Designing a small binder for a nitrite reductase subunit

An aspartate on a loop of the target places a negative charge beside a patch of proline, leucine and isoleucine, so a binder here meets both polar and oily surface. The target is the small subunit of nitrite reductase [NAD(P)H] from a hydrothermal vent metagenome. All structures and outcomes here are model predictions, and experiments might show something different.

Target sequence: MKWYKVCNQADLTIKTSMKVAAGELTIAVFHLTDGRFMAVEDRCPHKDGPLSDGIITGSTVTCPLHNWRINLINGEALPPDCGCVKTFKTKVKEDMVWVEL

Starting binder: GIRRRIRRALRRVRRAIRRVERVFDELADVSGELFDQAKEQFRVDKEDYRRLKRKFRDGDNDDDDLERYYRLLRMLRRKLRYSLIFLRRRFQ

A model of the two together, with the target as the first chain:
Amino acid sequence: MKWYKVCNQADLTIKTSMKVAAGELTIAVFHLTDGRFMAVEDRCPHKDGPLSDGIITGSTVTCPLHNWRINLINGEALPPDCGCVKTFKTKVKEDMVWVEL
Amino acid sequence: GIRRRIRRALRRVRRAIRRVERVFDELADVSGELFDQAKEQFRVDKEDYRRLKRKFRDGDNDDDDLERYYRLLRMLRRKLRYSLIFLRRRFQ
Repeated sequence: MKWYKVCNQADLTIKTSMKVAAGELTIAVFHLTDGRFMAVEDRCPHKDGPLSDGIITGSTVTCPLHNWRINLINGEALPPDCGCVKTFKTKVKEDMVWVEL
Repeated sequence: GIRRRIRRALRRVRRAIRRVERVFDELADVSGELFDQAKEQFRVDKEDYRRLKRKFRDGDNDDDDLERYYRLLRMLRRKLRYSLIFLRRRFQ
């Protein structure tokens, strides 16, 4: 496992998200209103929609293409949909956001 | 050079903002949690645009700052384009 640098936390505003390349993976990183940073694979389980460009509601994101809702804590699609994406640990160290792969 | 690319990116983001504003105007009578969250996210995106514009215009920027601003502006334009797609598909 290793940690990949994402950005300064000031560049990822609360209620926004960004897409990050970390090795061969593309990762969506979300800054939630409660202050947490959540990271999932940036590929909706439905048809690979860009979760990093979706609408954040609490700890879920709605994919902008077909409106699947994904729980950012566990990576699972909300009912009635079915599927999941990988989740990744995050941390903040010296104002930088990091993701563990 | 990089400064000219940033100026172009700023214009493109501004145009994208105006397009999203027009769609929200067309949807003035729409309500609901998902719609309200999309509207709030758009407000935050507009604030991010204004902050990046001020930093570029007023800051003492080295090359790393300029590359960072360019990357952030390109991401912001992408987000605004997906906001348009989402609003049109879901609410129109």

The 92-residue binder uses its second and third helices to touch the target. Each candidate makes one or more replacements in the running best and is compared with it. Replaced residues always belong to the binder.

The first candidate takes Leu72 to His, Lys79 to Ser and Phe86 to Tyr, and predicted affinity falls sharply. On the third helix, these residues respectively rest against the target's Asp11, hydrogen bond to its Ser17 backbone, and cover its Ile55 and Pro64. The variant finds no reliable placement, and the loss cannot be assigned to any one replacement.

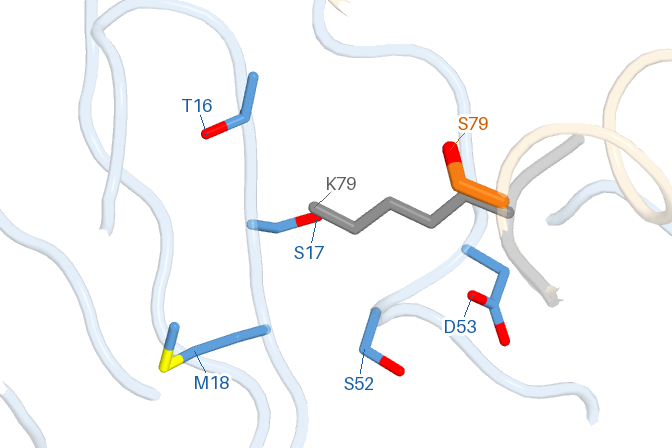
Lys79 to Ser, overlaid on the earlier pose near Ser17 and Asp53, with the old side chain gray, the new one orange and target residues blue. Each close-up shows one of several predicted models, with close polar atoms joined by dashes; the discussion ignores those that don't recur across predictions.

With Asp48 to Glu, the binder is predicted to hold the target much less firmly. Asp48, on the second helix, hydrogen bonds to the target's Thr13. Glutamate keeps the charge but adds a carbon, and no dependable complex emerges. The extra reach may fit poorly in this setting.

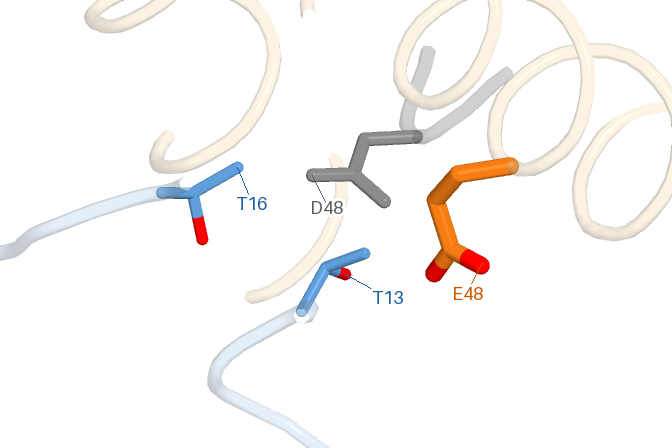
Asp48 to Glu beside the target's Thr13 and Thr16.

Met75 to Gln makes for a better binder in the model. Methionine, on the third helix, lies against the target's Met18, whereas glutamine hydrogen bonds to the backbone of its Lys19. An amide of similar length plausibly suits the polar backbone of this strand. The binder's Arg51 also gains a hydrogen bond to the target's Thr13, while its Glu33 leaves Thr57. Gln75 enters the running best.

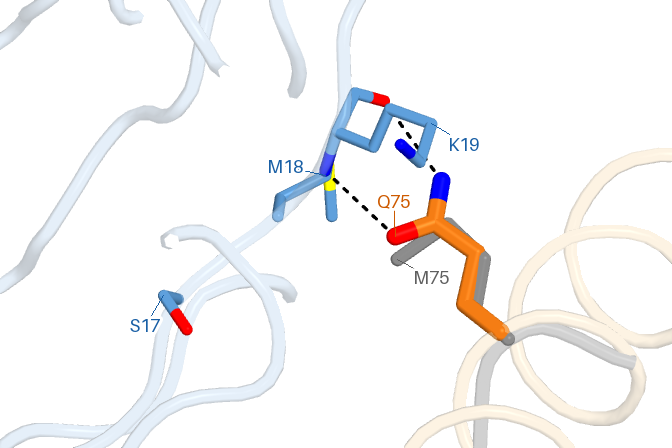
Met75 to Gln near the target's Met18 and Lys19.

When Asp48 to Glu is made in this new background, the computed interaction is badly undermined. Glu48 makes no lasting contact, so the bond to the target's Thr13 goes. The hydrogen bonds from the binder's Arg51 and Gln75 go too, suggesting a disturbance well beyond the replaced residue.

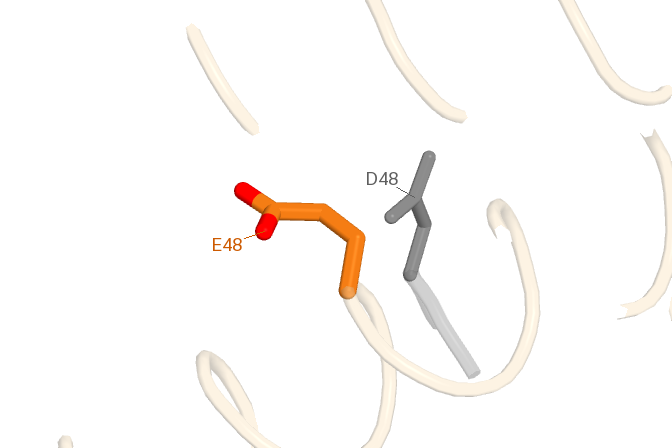
Asp48 to Glu, with the old binder overlaid on the new pose and no target residue near enough to draw.

If the binder takes on Arg68 to Lys, Leu72 to Ile and Gln75 to Asp, its engagement is expected to be greatly impaired. Lys68 keeps the salt bridge to the target's Asp11, but Ile72 only grazes that residue, and Asp75 loses the bond to the Lys19 backbone. Aspartate is shorter and, unlike glutamine, cannot normally donate a side-chain hydrogen bond. That may matter, though its effect is not isolated.

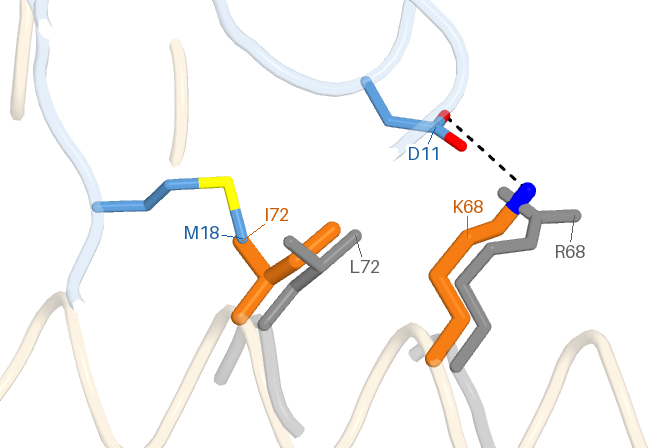
Arg68 to Lys and Leu72 to Ile near the target's Asp11 and Met18.

For Lys79 to Gly, the predicted consequence is a large loss in complex formation. Glycine removes the side chain that reaches the target's Ser17 backbone, and it also tends to destabilize helices. Either effect could explain why the binder has no convincing position on the target.

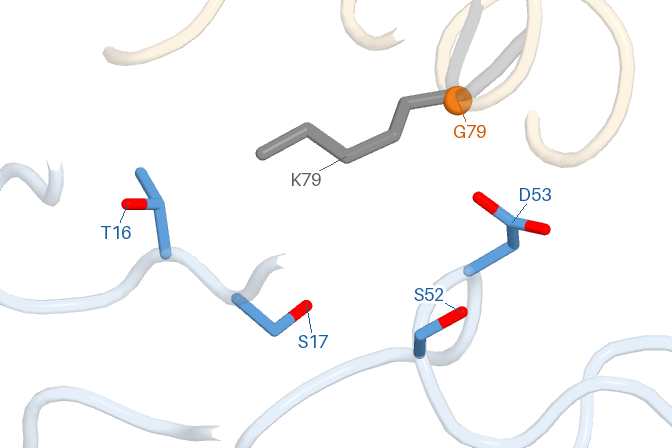
Lys79 to Gly, overlaid on the earlier pose near the target's Ser17 and Asp53.

Next come Gln37 to Phe, Tyr82 to Phe and Arg89 to Met, and modelled affinity worsens greatly. In the running best, Gln37 touches the target's Thr57, Tyr82 sits among its Pro50, Asp53, Pro64 and Leu65, and Arg89 hydrogen bonds to its Leu65 backbone. Each replacement removes a polar group, but without a trustworthy structure their effects cannot be separated.

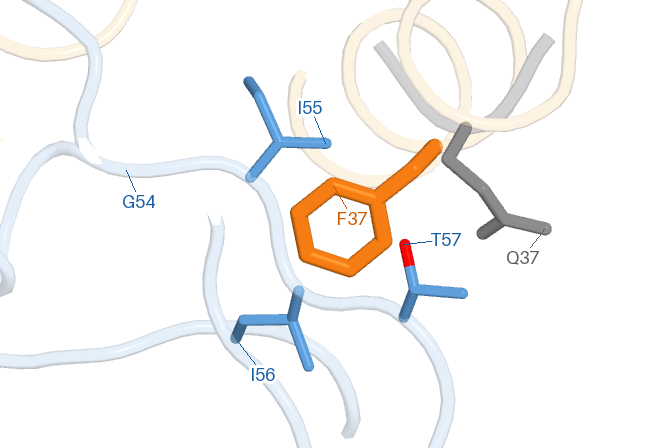
Gln37 to Phe, overlaid on the earlier pose near the target's Ile55 and Thr57.

With Arg90 to Gln, the binder is predicted to hold on about as firmly. Arginine, near the end of the third helix, hardly reaches the target's Asn67, while glutamine lies against it and forms a hydrogen bond. Elsewhere, the binder's Leu34 leaves the target's Ile55 and Thr62, so gains and losses may cancel. The replacement is not kept.

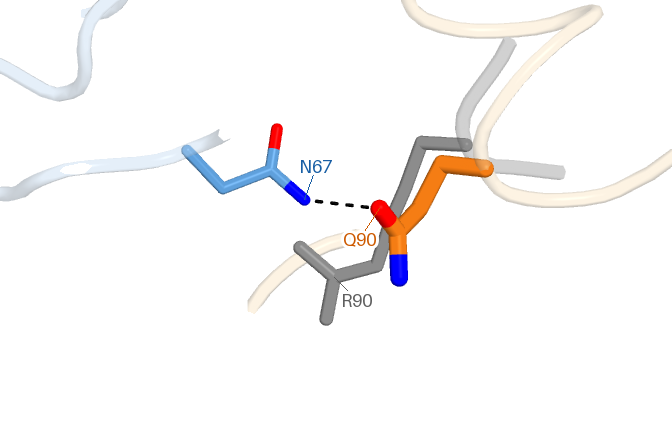
Arg90 to Gln beside the target's Asn67.

Lys79 to Ser, now on its own, makes for a far worse binder in the model, with no reliable placement. Serine can hydrogen bond, but is probably too short to reach the target's Ser17 backbone. Together with the glycine result, this suggests that lysine's length, charge or helix preference matters.

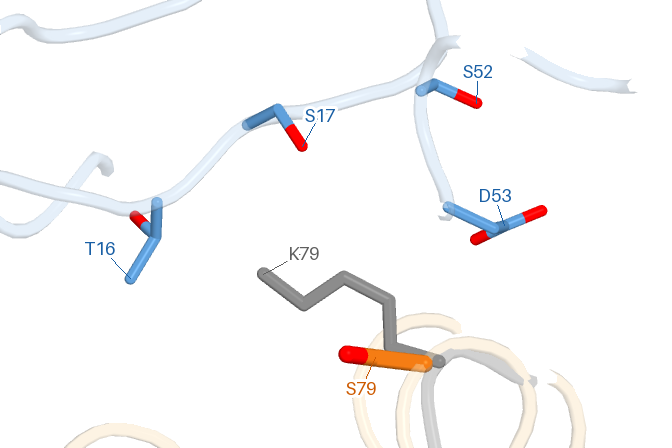
Lys79 to Ser, overlaid on the earlier pose near the target's Ser17 and Asp53.

With Ala38 to Ile, Glu40 to Trp and Phe86 to Trp, the predicted interaction is severely undermined. Ala38 and Phe86 both touch the target's Ile55, and Glu40 forms a salt bridge with its Lys15. The variant has no dependable pose. Crowding around Ile55 and the loss of a charge pair are both possible causes.

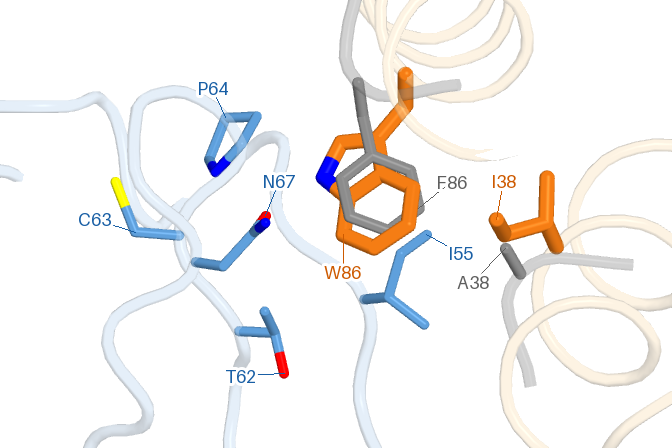
Phe86 to Trp and Ala38 to Ile near the target's Ile55, Thr62 and Pro64.

If the binder takes on Arg51 to Lys, its engagement is expected to be roughly preserved. Lysine keeps the charge on the second helix but drops arginine's hydrogen bond to the target's Thr13, which therefore seems dispensable. The running best retains Arg51.

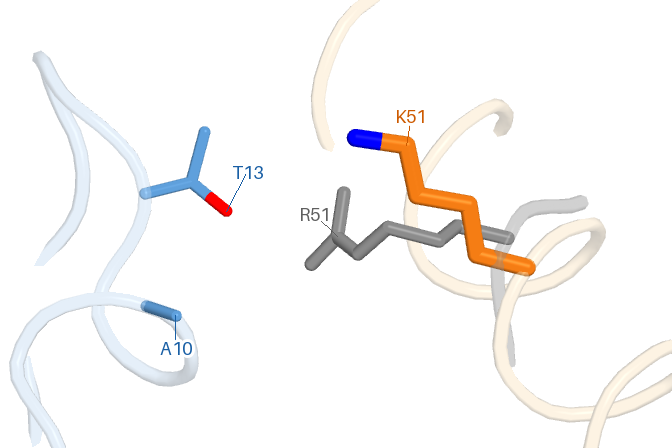
Arg51 to Lys near the target's Ala10 and Thr13.

For Arg68 to Leu, computed complex formation shows little difference. The salt bridge to the target's Asp11 gives way to packing against its Cys7, Asp11 and Met18. Nonpolar contact can apparently stand in for the charge pair, although contacts along the binder's second helix also shift. Arg68 stays.

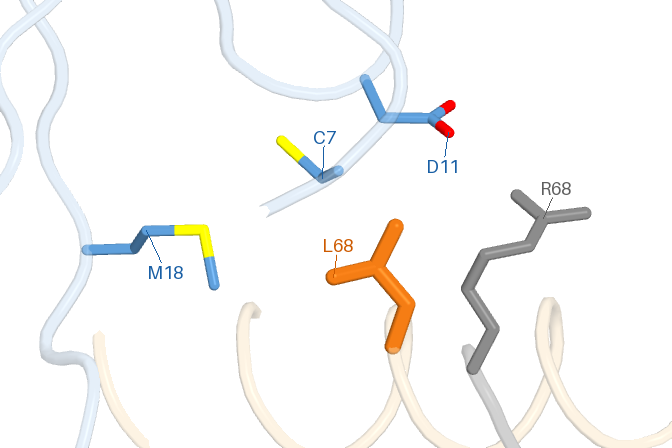
Arg68 to Leu among the target's Cys7, Asp11 and Met18.

Tyr82 to Lys lowers predicted affinity steeply. Lysine might seem a natural partner for the target's Asp53, but tyrosine also covers its Pro50, Pro64 and Leu65. A thin, charged chain probably cannot replace that broad ring, and no credible complex results.

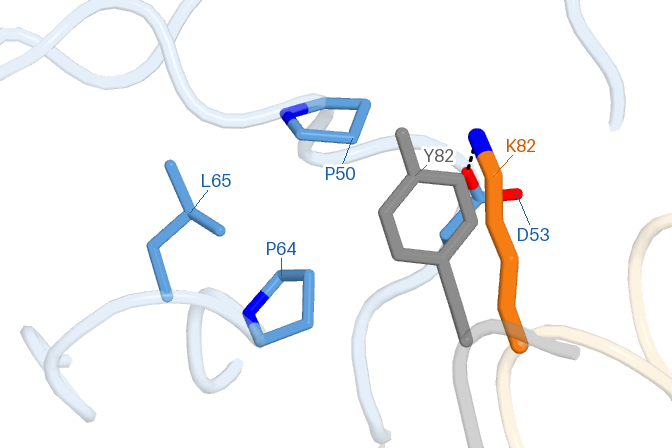
Tyr82 to Lys among the target's Pro50, Asp53, Pro64 and Leu65.

With Tyr82 to Gln, the modelled binder holds the target far less firmly, again without a settled position. Glutamine is neutral, so unwanted charge cannot be the common explanation. Both single replacements lack an aromatic face, a shape that generally packs well on proline.

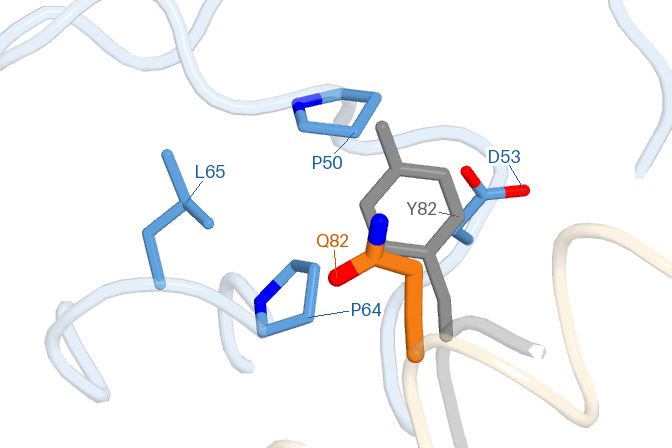
Tyr82 to Gln among the target's Pro50, Asp53, Pro64 and Leu65.

Asp45 to Asn makes for a better predicted binder. This second-helix position only brushes the target's Thr16, before and after. Elsewhere the binder's Glu33 regains the target's Thr57, while its Gln41 leaves Ile55 and its Arg51 loses the bond to Thr13. Removing a charge near the interface may help, but the contacts do not explain the gain. Asn45 joins Gln75 in the running best.

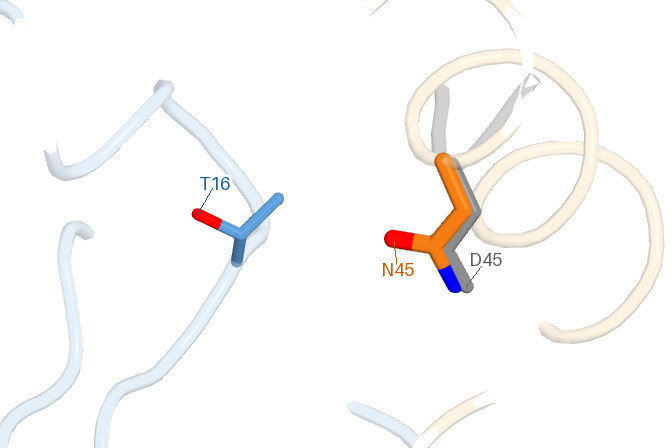
Asp45 to Asn near the target's Thr16.

With Gln37 to Leu, Arg68 to Glu and Leu72 to Arg, the computed interaction is weakened. Leu37 still touches the target's Thr57 but cannot keep glutamine's hydrogen bond to Lys15. Glu68 gives up the salt bridge to the target's Asp11 and may repel it, while Arg72 gains a bond to the Asp11 backbone. Since Leu68 is tolerated, the missing salt bridge alone is an unlikely explanation.

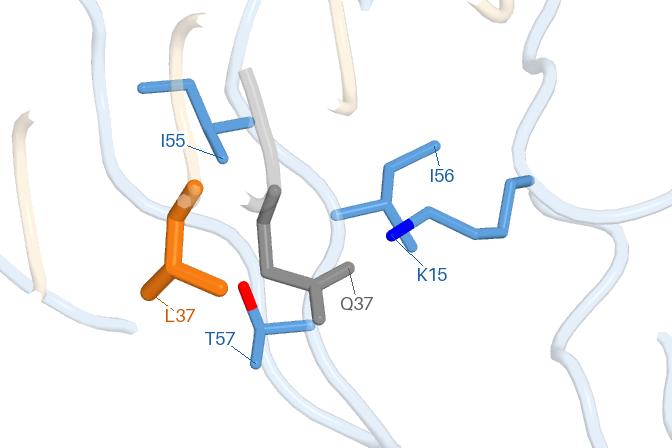
Gln37 to Leu near the target's Lys15 and Thr57.

If the binder takes on Ile6 to Val, Asp48 to Glu and Arg90 to Asn, its engagement is expected to be enhanced. Position 6, on the first helix, has no regular target contact either way. Asn90 hydrogen bonds to the target's Asn67, which arginine scarcely reaches, and Glu48 now keeps the bond to Thr13. The binder's Gln41 and Val44 gain contacts with the target's Lys15, while its Glu33 and Leu34 lose their packing. Glu48's earlier losses evidently depend on context, perhaps on having Asp45 rather than Asn45 one turn away. All three replacements are kept, and none can be credited alone.

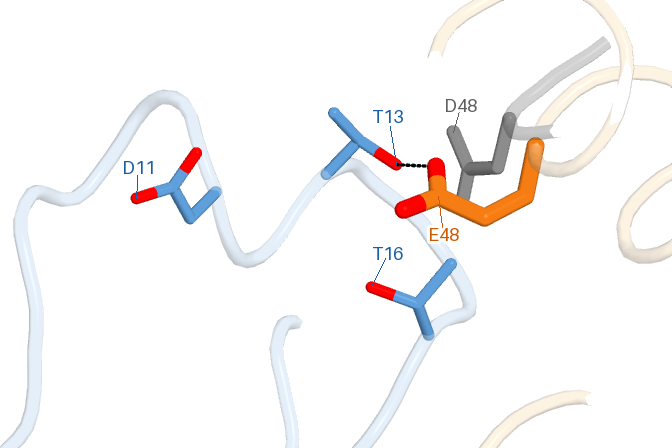
Asp48 to Glu near the target's Asp11, Thr13 and Thr16.

This candidate is the overall best. It carries Val6, Asn45, Glu48, Gln75 and Asn90, has a confidently modelled interface, and is predicted to bind far better than the start.

Final binder: GIRRRVRRALRRVRRAIRRVERVFDELADVSGELFDQAKEQFRVNKEEYRRLKRKFRDGDNDDDDLERYYRLLRQLRRKLRYSLIFLRRNFQ

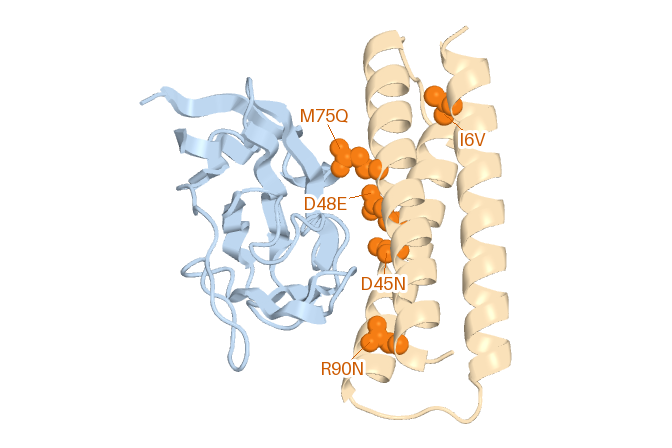
The final complex, with the target pale blue, the binder pale orange and side chains that differ from the start as orange spheres.

The predictions favor keeping the binder's Tyr82 against the target's Pro50, Asp53, Pro64 and Leu65, and its long, positive Lys79, which bonds to the Ser17 backbone and, in the final design, pairs with Asp53. Short side chains at 79 and lysine or glutamine at 82 are best avoided. The binder's Phe86 covers the target's Ile55 and Pro64, and its Arg78 also pairs with Asp53, though neither is tested alone.

Around this center, the model favors glutamine at binder position 75 for the target's Lys19 backbone and neutral asparagine at 45. The binder's Gln41 and Arg89 supply further bonds to target backbone. Position 48 appears to need a side chain that holds the target's Thr13, with glutamate favored only alongside the other final replacements. Positions 51, 68 and 90 are more forgiving, and an added hydrogen bond there need not raise predicted affinity.